User: What surface does this minibinder cover on its target, a GNAT family acetyltransferase from Abiotrophia?

Target: MTQNIELVSFNENKLRAVWELGFRDSEPEWARWDAPYFQEYQAYESFEDFASSGVAAFLLSERVRCIQVEGQAVGMVSRTWEDRQTRWMEVGIVIYDANRWNTGVGRKALEKWTTNTFARFPELEHLGLTTWSGNARMMSCAKRLGWQQEACIRRVRYWQGTYYDSVKYGVLREEWGK

Starting binder: VNQLAFYFEAIIDELDLSADERERLKRELIEIIRESPDGNEAEQFIAALDRVAPDRDREALERVKRRIRRAQ

The two are predicted to dock like this:
């Protein structure tokens, strides 16, 4: 049945939960799915080190919301201007809790975030997302949300002996409003 | 994924900063990450480095700036 999924601001308790889930281990499972983009991952042995880090500052910023499922912090959504002057913005998502993968959490979080982001920036006509051809889960998620594949830059994501593609998806405001 | 937020502490550690310089720089970089609306964090980081890092660290500073520009 439907899980209660909310996008909320990070606070200290949510930062601690996310540190435990995704930033305490040297090789967290979520980082493998972002591997071509996350080559400089660093674990934090203590919460105090994490809380005073640039990662925590990013999570606490207006550009990020915590994904909360049944009151528990499990991930984040983000938005970043690729270029503000030409009005090009991309969104991102990470589910730190591997038990929540393939449960619809990511899709529902992105759905809410896309709606929130178009409302927050009325001048935007487009929202984008970049992933890679090794991340079938993210590609499938974007397609189910109705986003269009807009680019495939072939063999620019070398990872562990294989050349993968960088893949971009996008959705227009007029398409999202249905 | 924005990689710049994930590695700037390692960048600070490459510089031979006094405790006061380190704390001031860290505070400035964290505010840039938290407050910047425009996606120009790299140039703001570089400006903060120029304000805080003394000339004695010049070669390390230029290496750090190159890493920051590549991450953008």
């Amino acid at each position: 049945m439907t899980q209660n999924i909310e996008l909320v601001s990070f606070n200290e308790n949510k930062l601690r939960a996310v540190w435990e889930l995704g930033f305490r281990d040297s090789e967290p499972e979520w980082a493998r799915w972002d591997a071509p983009y996350f080559q400089e991952y660093q674990a934090y042995e203590s919460f105090e080190d994490f809380a005073s880090s640039g990662v925590a500052a990013f999570l606490l910023s207006e550009r990020v919301r915590c994904i909360q499922v049944e009151g528990q912090a499990v991930g984040m959504v983000s938005r970043t201007w690729e270029d503000r002057q030409t009005r090009w913005m991309e969104v991102g998502i990470v589910i730190y809790d591997a038990n929540r993968w393939n449960t619809g959490v990511g899709r529902k979080a992105l759905e809410k975030w896309t709606t929130n982001t178009f409302a927050r920036f009325p001048e935007l006509e487009h929202l984008g997302l970049t992933t890679w051809s090794g991340n079938a889960r993210m590609m499938s998620c974007a397609k189910r949300l109705g986003w269009q594949q807009e680019a495939c830059i072939r063999r620019v994501r070398y990872w562990q002996g294989t050349y993968y593609d960088s893949v971009k998806y996008g959705v227009l405001r007029e398409e999202w409003g249905k | 994924v924005n990689q710049l937020a994930f590695y700037f502490e390692a960048i600070i550690d490459e510089l031979d900063l006094s405790a006061d310089e380190r704390e001031r720089l860290k505070r400035e970089l964290i505010e840039i990450i938290r407050e910047s609306p425009d996606g120009n964090e790299a140039e703001q980081f570089i400006a903060a480095l120029d304000r805080v890092a003394p000339d004695r660290d010049r070669e390390a500073l230029e290496r750090v700036k190159r890493r920051i520009r590549r991450a953008q």

Advisor: It covers a helical patch around the target's V55, A57 and F58, with charged E40, R63 and R84 nearby. Binder helices 1 and 2 supply most of the nonpolar contact. All structures and outcomes here are computed predictions, untested by experiment.

User: The first round is P37E. What happens?

Advisor: It is expected to help, and becomes the reference. This binder loop proline has no steady contact, whereas glutamate forms a salt bridge with the target's R120 and hydrogen-bonds to its W81 through the backbone. Binder S36 also gains a backbone hydrogen bond to target R63. Both the charge and a freer backbone may contribute.

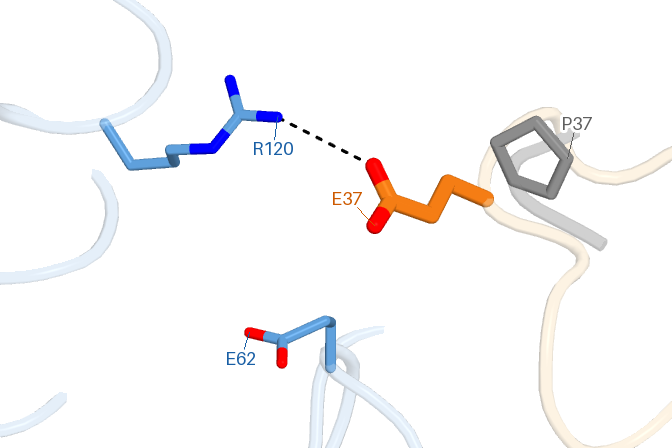
P37E near target E62 and R120, with the old side chain gray, the new one orange and target residues blue. Here and below, any dashes link polar atoms that lie close in one sampled model; a bond that most other predictions lack is treated as absent in the text.

User: And S36H, next door?

Advisor: Predicted binding is about the same, so the reference stays. Histidine keeps serine's backbone hydrogen bond to target R63, a bond that needs no particular side chain. Binder E37 trades its salt bridge with target R120 for a backbone hydrogen bond to R84, and binder V1 gains contact with the target's F58 and R63.

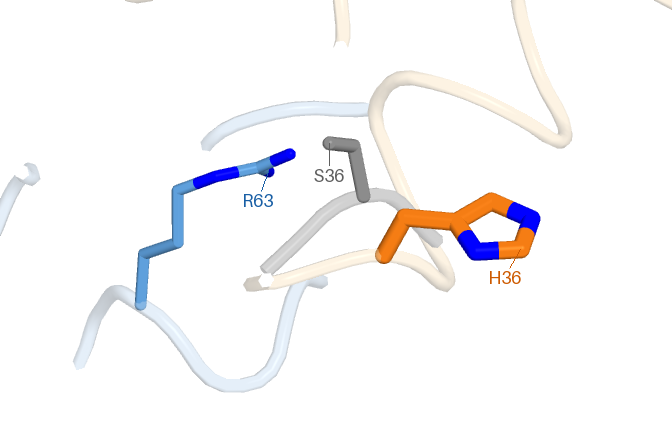
S36H with target R63.

User: What about R34Y in helix 2?

Advisor: The calculation strongly disfavors it, and it is dropped. Arginine lies against the target's L60, but with tyrosine the binder has no reliable placement. A rigid ring may fit poorly where a long, flexible chain rests.

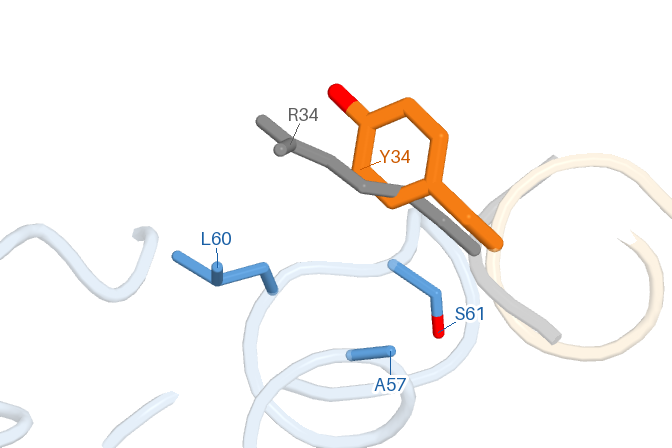
R34Y with target A57, L60 and S61.

User: How does R34M compare with the reference?

Advisor: It is expected to hurt, though less than tyrosine. Methionine touches the target's A57 instead of L60, and binder E37 loses its salt bridge to target R120, although new contacts appear elsewhere. Both replacements remove arginine's charge and reach, so either property could matter. R34 stays.

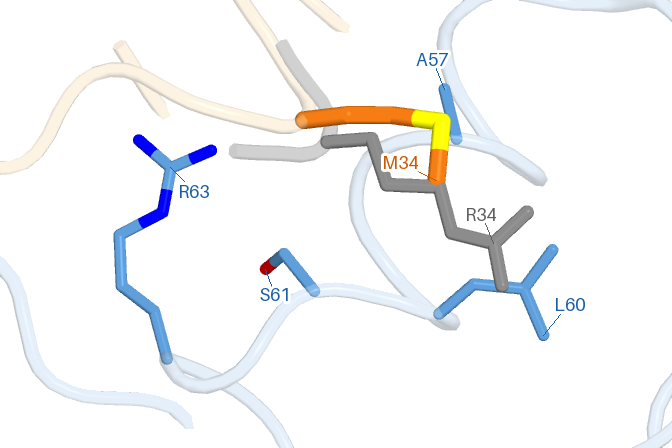
R34M with target A57, L60, S61 and R63.

User: What does E41V do in helix 3?

Advisor: It is predicted to diminish binding sharply, so E41 is kept. The glutamate forms a salt bridge with the target's R63, which short, uncharged valine cannot make, and the complex no longer has a dependable arrangement. The charge pair is probably an anchor, though valine also suits helices less well.

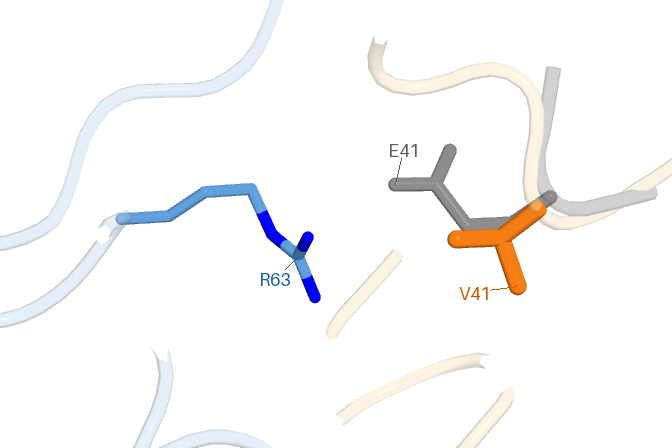
E41V with target R63.

User: What comes of Q3R in helix 1?

Advisor: This mutation is expected to enhance affinity, and it joins P37E in the reference. Glutamine only grazes the target's Y37 at this stage, while arginine packs against it, plausibly because its longer chain can lie along the ring. Binder V1 also picks up contact with target R63.

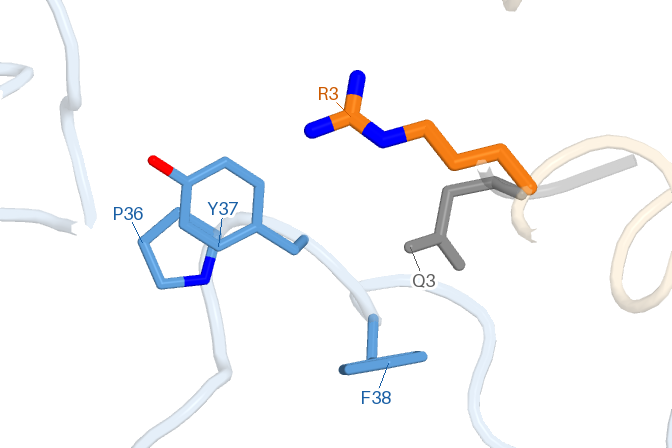
Q3R with target P36, Y37 and F38.

User: And L4F?

Advisor: The calculation favors it, so it is carried forward too. Neither leucine nor phenylalanine touches the target steadily. Binder F6 gains contact with target F58, while the binder's V1, N2 and A5 let go of the target's R63, F58 and G54, respectively. The ring may change how helix 1 sits, but that explanation is indirect.

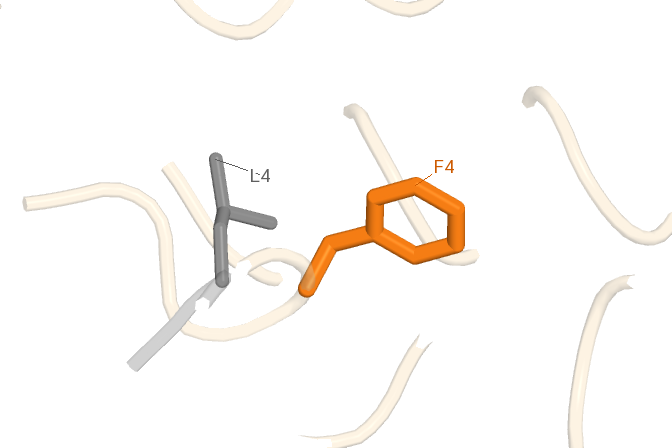
L4F, with no target residue close enough to draw.

User: How does F6Y fare?

Advisor: It is expected to hurt badly and is discarded. Phenylalanine rests on the target's V55 and F58, whereas tyrosine keeps V55 but exchanges F58 for F23. Binder V1 also leaves F58, and binder R3 loses the salt bridge it now makes with target E40 in the reference. The added hydroxyl probably suits this nonpolar spot poorly and shifts the helix.

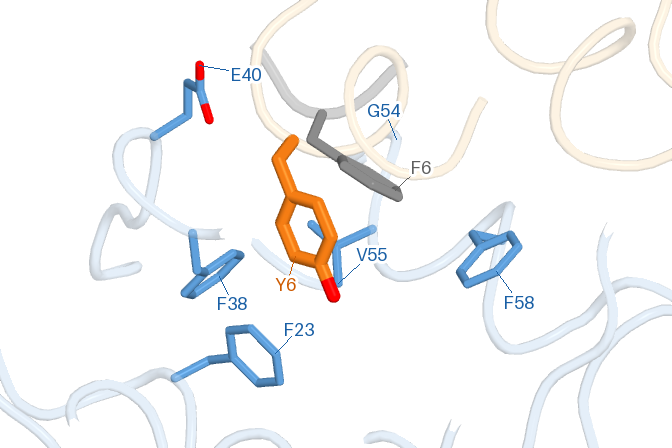
F6Y with target F23, F38, E40, G54, V55 and F58.

User: What about V1M, at the binder's N-terminus?

Advisor: The calculation is essentially indifferent, and V1 remains. Methionine lies on the target's F58 as valine does and adds a backbone hydrogen bond to T80, while binder D38 gains a salt bridge with target R84. Extra contacts need not improve a prediction, and either nonpolar side chain seems adequate here.

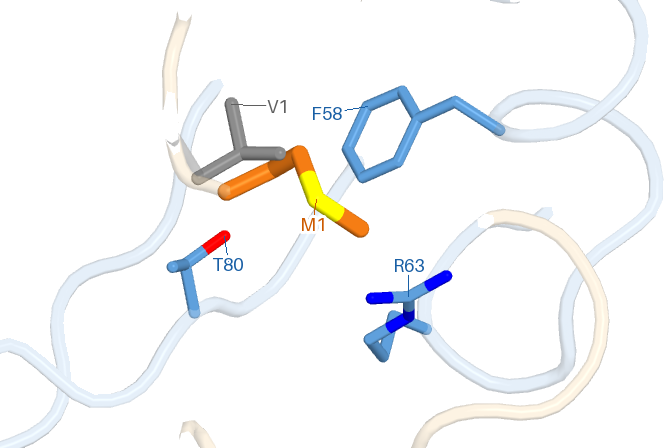
V1M with target F58, R63 and T80.

User: What is the prediction for S36D?

Advisor: A steep reduction in affinity is expected, so serine stays. It only brushes the target's R63 in the current reference, and with aspartate no convincing pose emerges. An acid near arginine might look attractive, but it would sit beside the binder's own E37 and D38. Crowded negative charge could distort the loop, which would fit the tolerance for histidine.

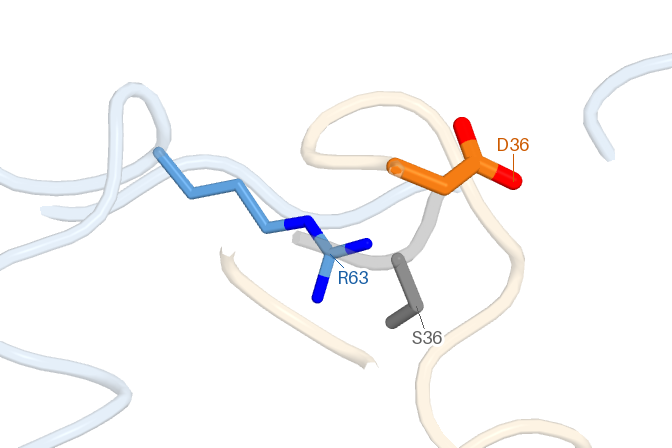
S36D with target R63.

User: And I33S in helix 2?

Advisor: This one is heavily disfavored by the calculation and is left out. Isoleucine packs against the target's A57 and F58, and its backbone hydrogen-bonds to R63. With serine, the binder's position becomes uncertain. A small polar side chain presumably cannot cover that hydrophobic surface.

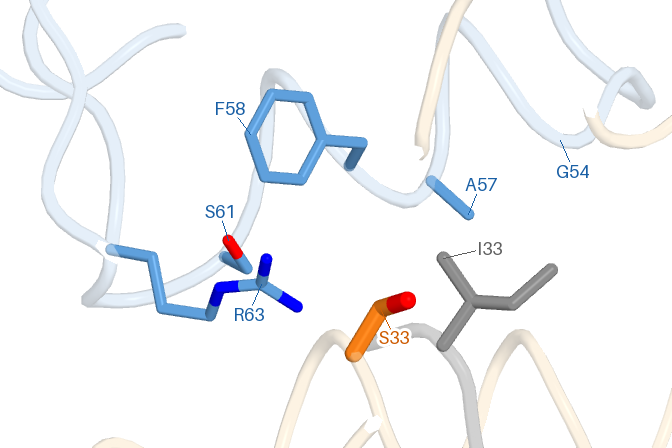
I33S with target G54, A57, F58, S61 and R63.

User: What does R3F do?

Advisor: It is predicted to diminish binding greatly, and R3 is retained. Arginine packs against the target's E40 and pairs with its charge, while phenylalanine finds no steady partner. Binder V1 and F6 also lose target F58, which N2 and A5 touch instead. Since arginine outperforms glutamine too, a long, positive side chain seems to suit this position.

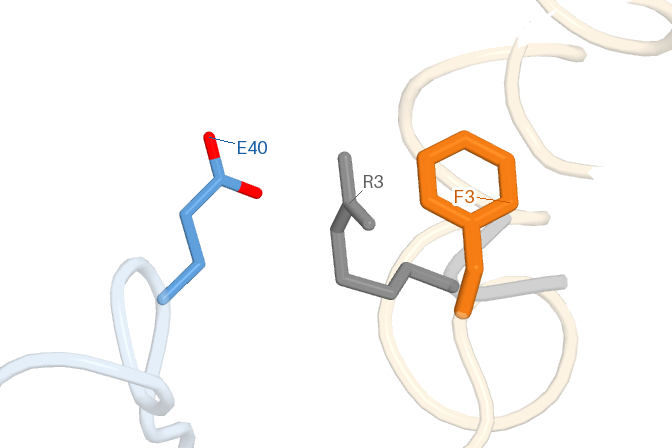
R3F with target E40.

User: How about F8L?

Advisor: The mutation is expected to hurt considerably, so it is set aside. Both side chains make only glancing contact with the target's G54, which explains little. However, binder V1 and F6 come off target F58, while N2 moves onto it and A5 meets the target's G54 and V55. The larger ring may help position helix 1.

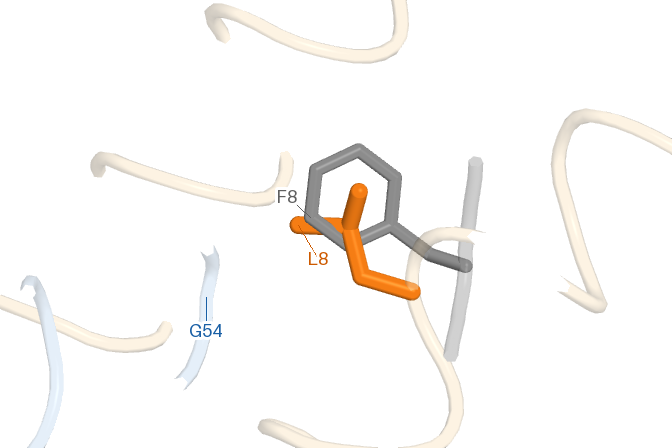
F8L with target G54.

User: And D13S, further along that helix?

Advisor: Predicted affinity falls markedly, and D13 stays. Neither aspartate nor serine has a steady target contact, so there is no direct explanation. Binder F6 again loses target F58, while binder N2 reaches it and F8 settles against target G54, suggesting a shifted helix.

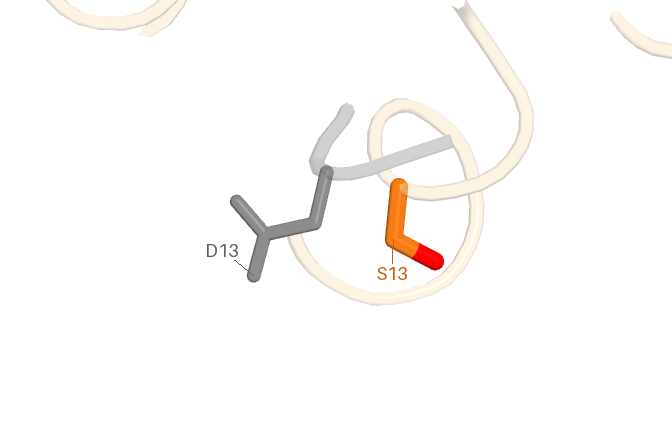
D13S, with no target residue close enough to draw.

User: What happens with E9R?

Advisor: The calculation disfavors it by a wide margin, and it is not kept. Glutamate just skims the target's S52, and arginine makes no lasting contact. Binder V1 and F6 leave target F58, with F6 now touching target E40. Reversing the charge may disturb how the helix docks.

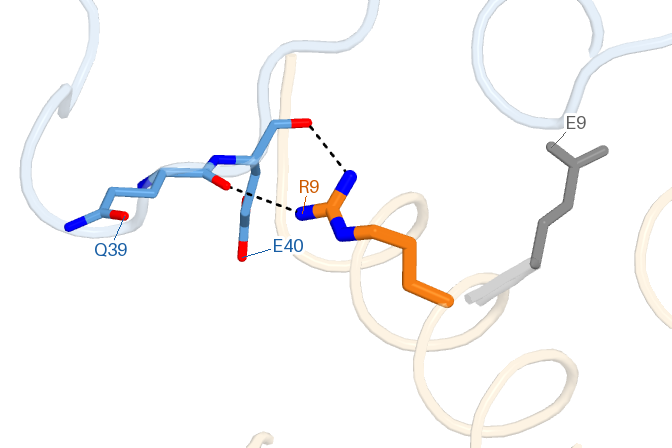
E9R with target Q39 and E40, the old binder laid onto the new pose.

User: And E9M?

Advisor: It too is expected to reduce affinity substantially, leaving the reference unchanged. Methionine lacks even glutamate's faint contact with target S52. Binder F6 loses the target's V55 and F58, and binder Y7 loses target E40. Since neutral and positive replacements both fare poorly, the glutamate itself may matter, though its contacts don't show why.

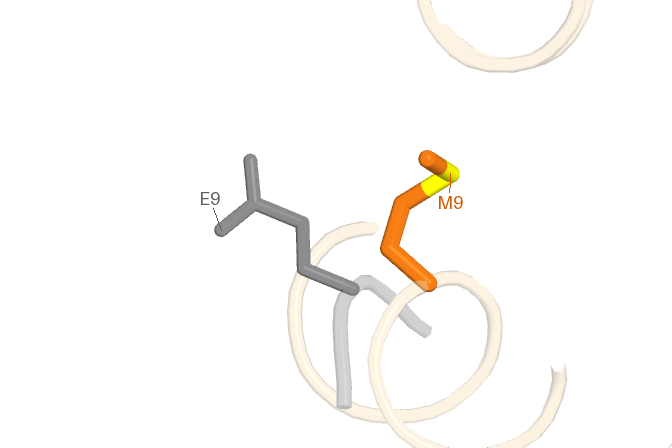
E9M, with the old binder laid onto the new pose and no target residue close enough to draw.

User: Which design comes out best overall?

Advisor: Q3R/L4F/P37E is predicted to bind far better than the starting design, and its modelled interface is confident.

Final binder: VNRFAFYFEAIIDELDLSADERERLKRELIEIIRESEDGNEAEQFIAALDRVAPDRDREALERVKRRIRRAQ

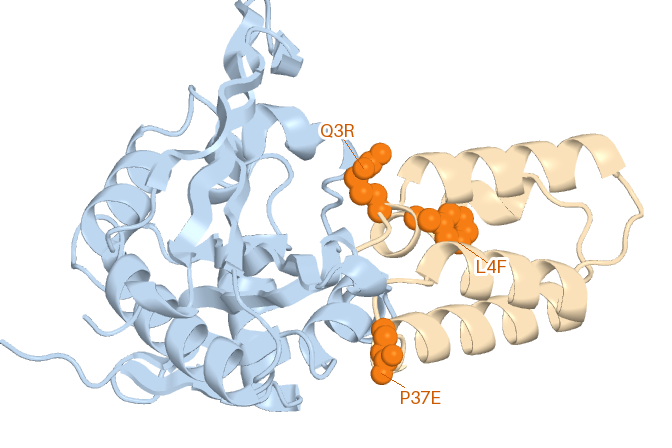
The final complex, with the target pale blue, the binder pale orange and side chains that differ from the start as orange spheres.

User: So what does this target want from a binder?

Advisor: The predictions favor nonpolar cover for its V55, A57 and F58. Binder F6 and I33 provide this, joined by V1 and I30, and the target's F58 loses contact with F6 in many disfavored variants. Binder position 1 accepts valine or methionine, while position 34 does best with arginine, lying along the target's A57 and L60.

Around that patch, they favor complementary charges. Binder R3 pairs with target E40, which binder Y7 also packs against. Binder D38 and E41 pair with target R63, and D38 also touches the target's T80 and W81. Binder E37 pairs with target R84 in the final model, having first met R120.

The calculations argue against a hydroxyl on the binder's F6 ring, a small polar residue at 33, an aromatic at 3, tyrosine or methionine at 34, valine in place of the acid at 41, and an extra acid at 36. They also favor keeping the binder's F4, F8, E9 and D13, which hardly touch the target but may hold helix 1 in position.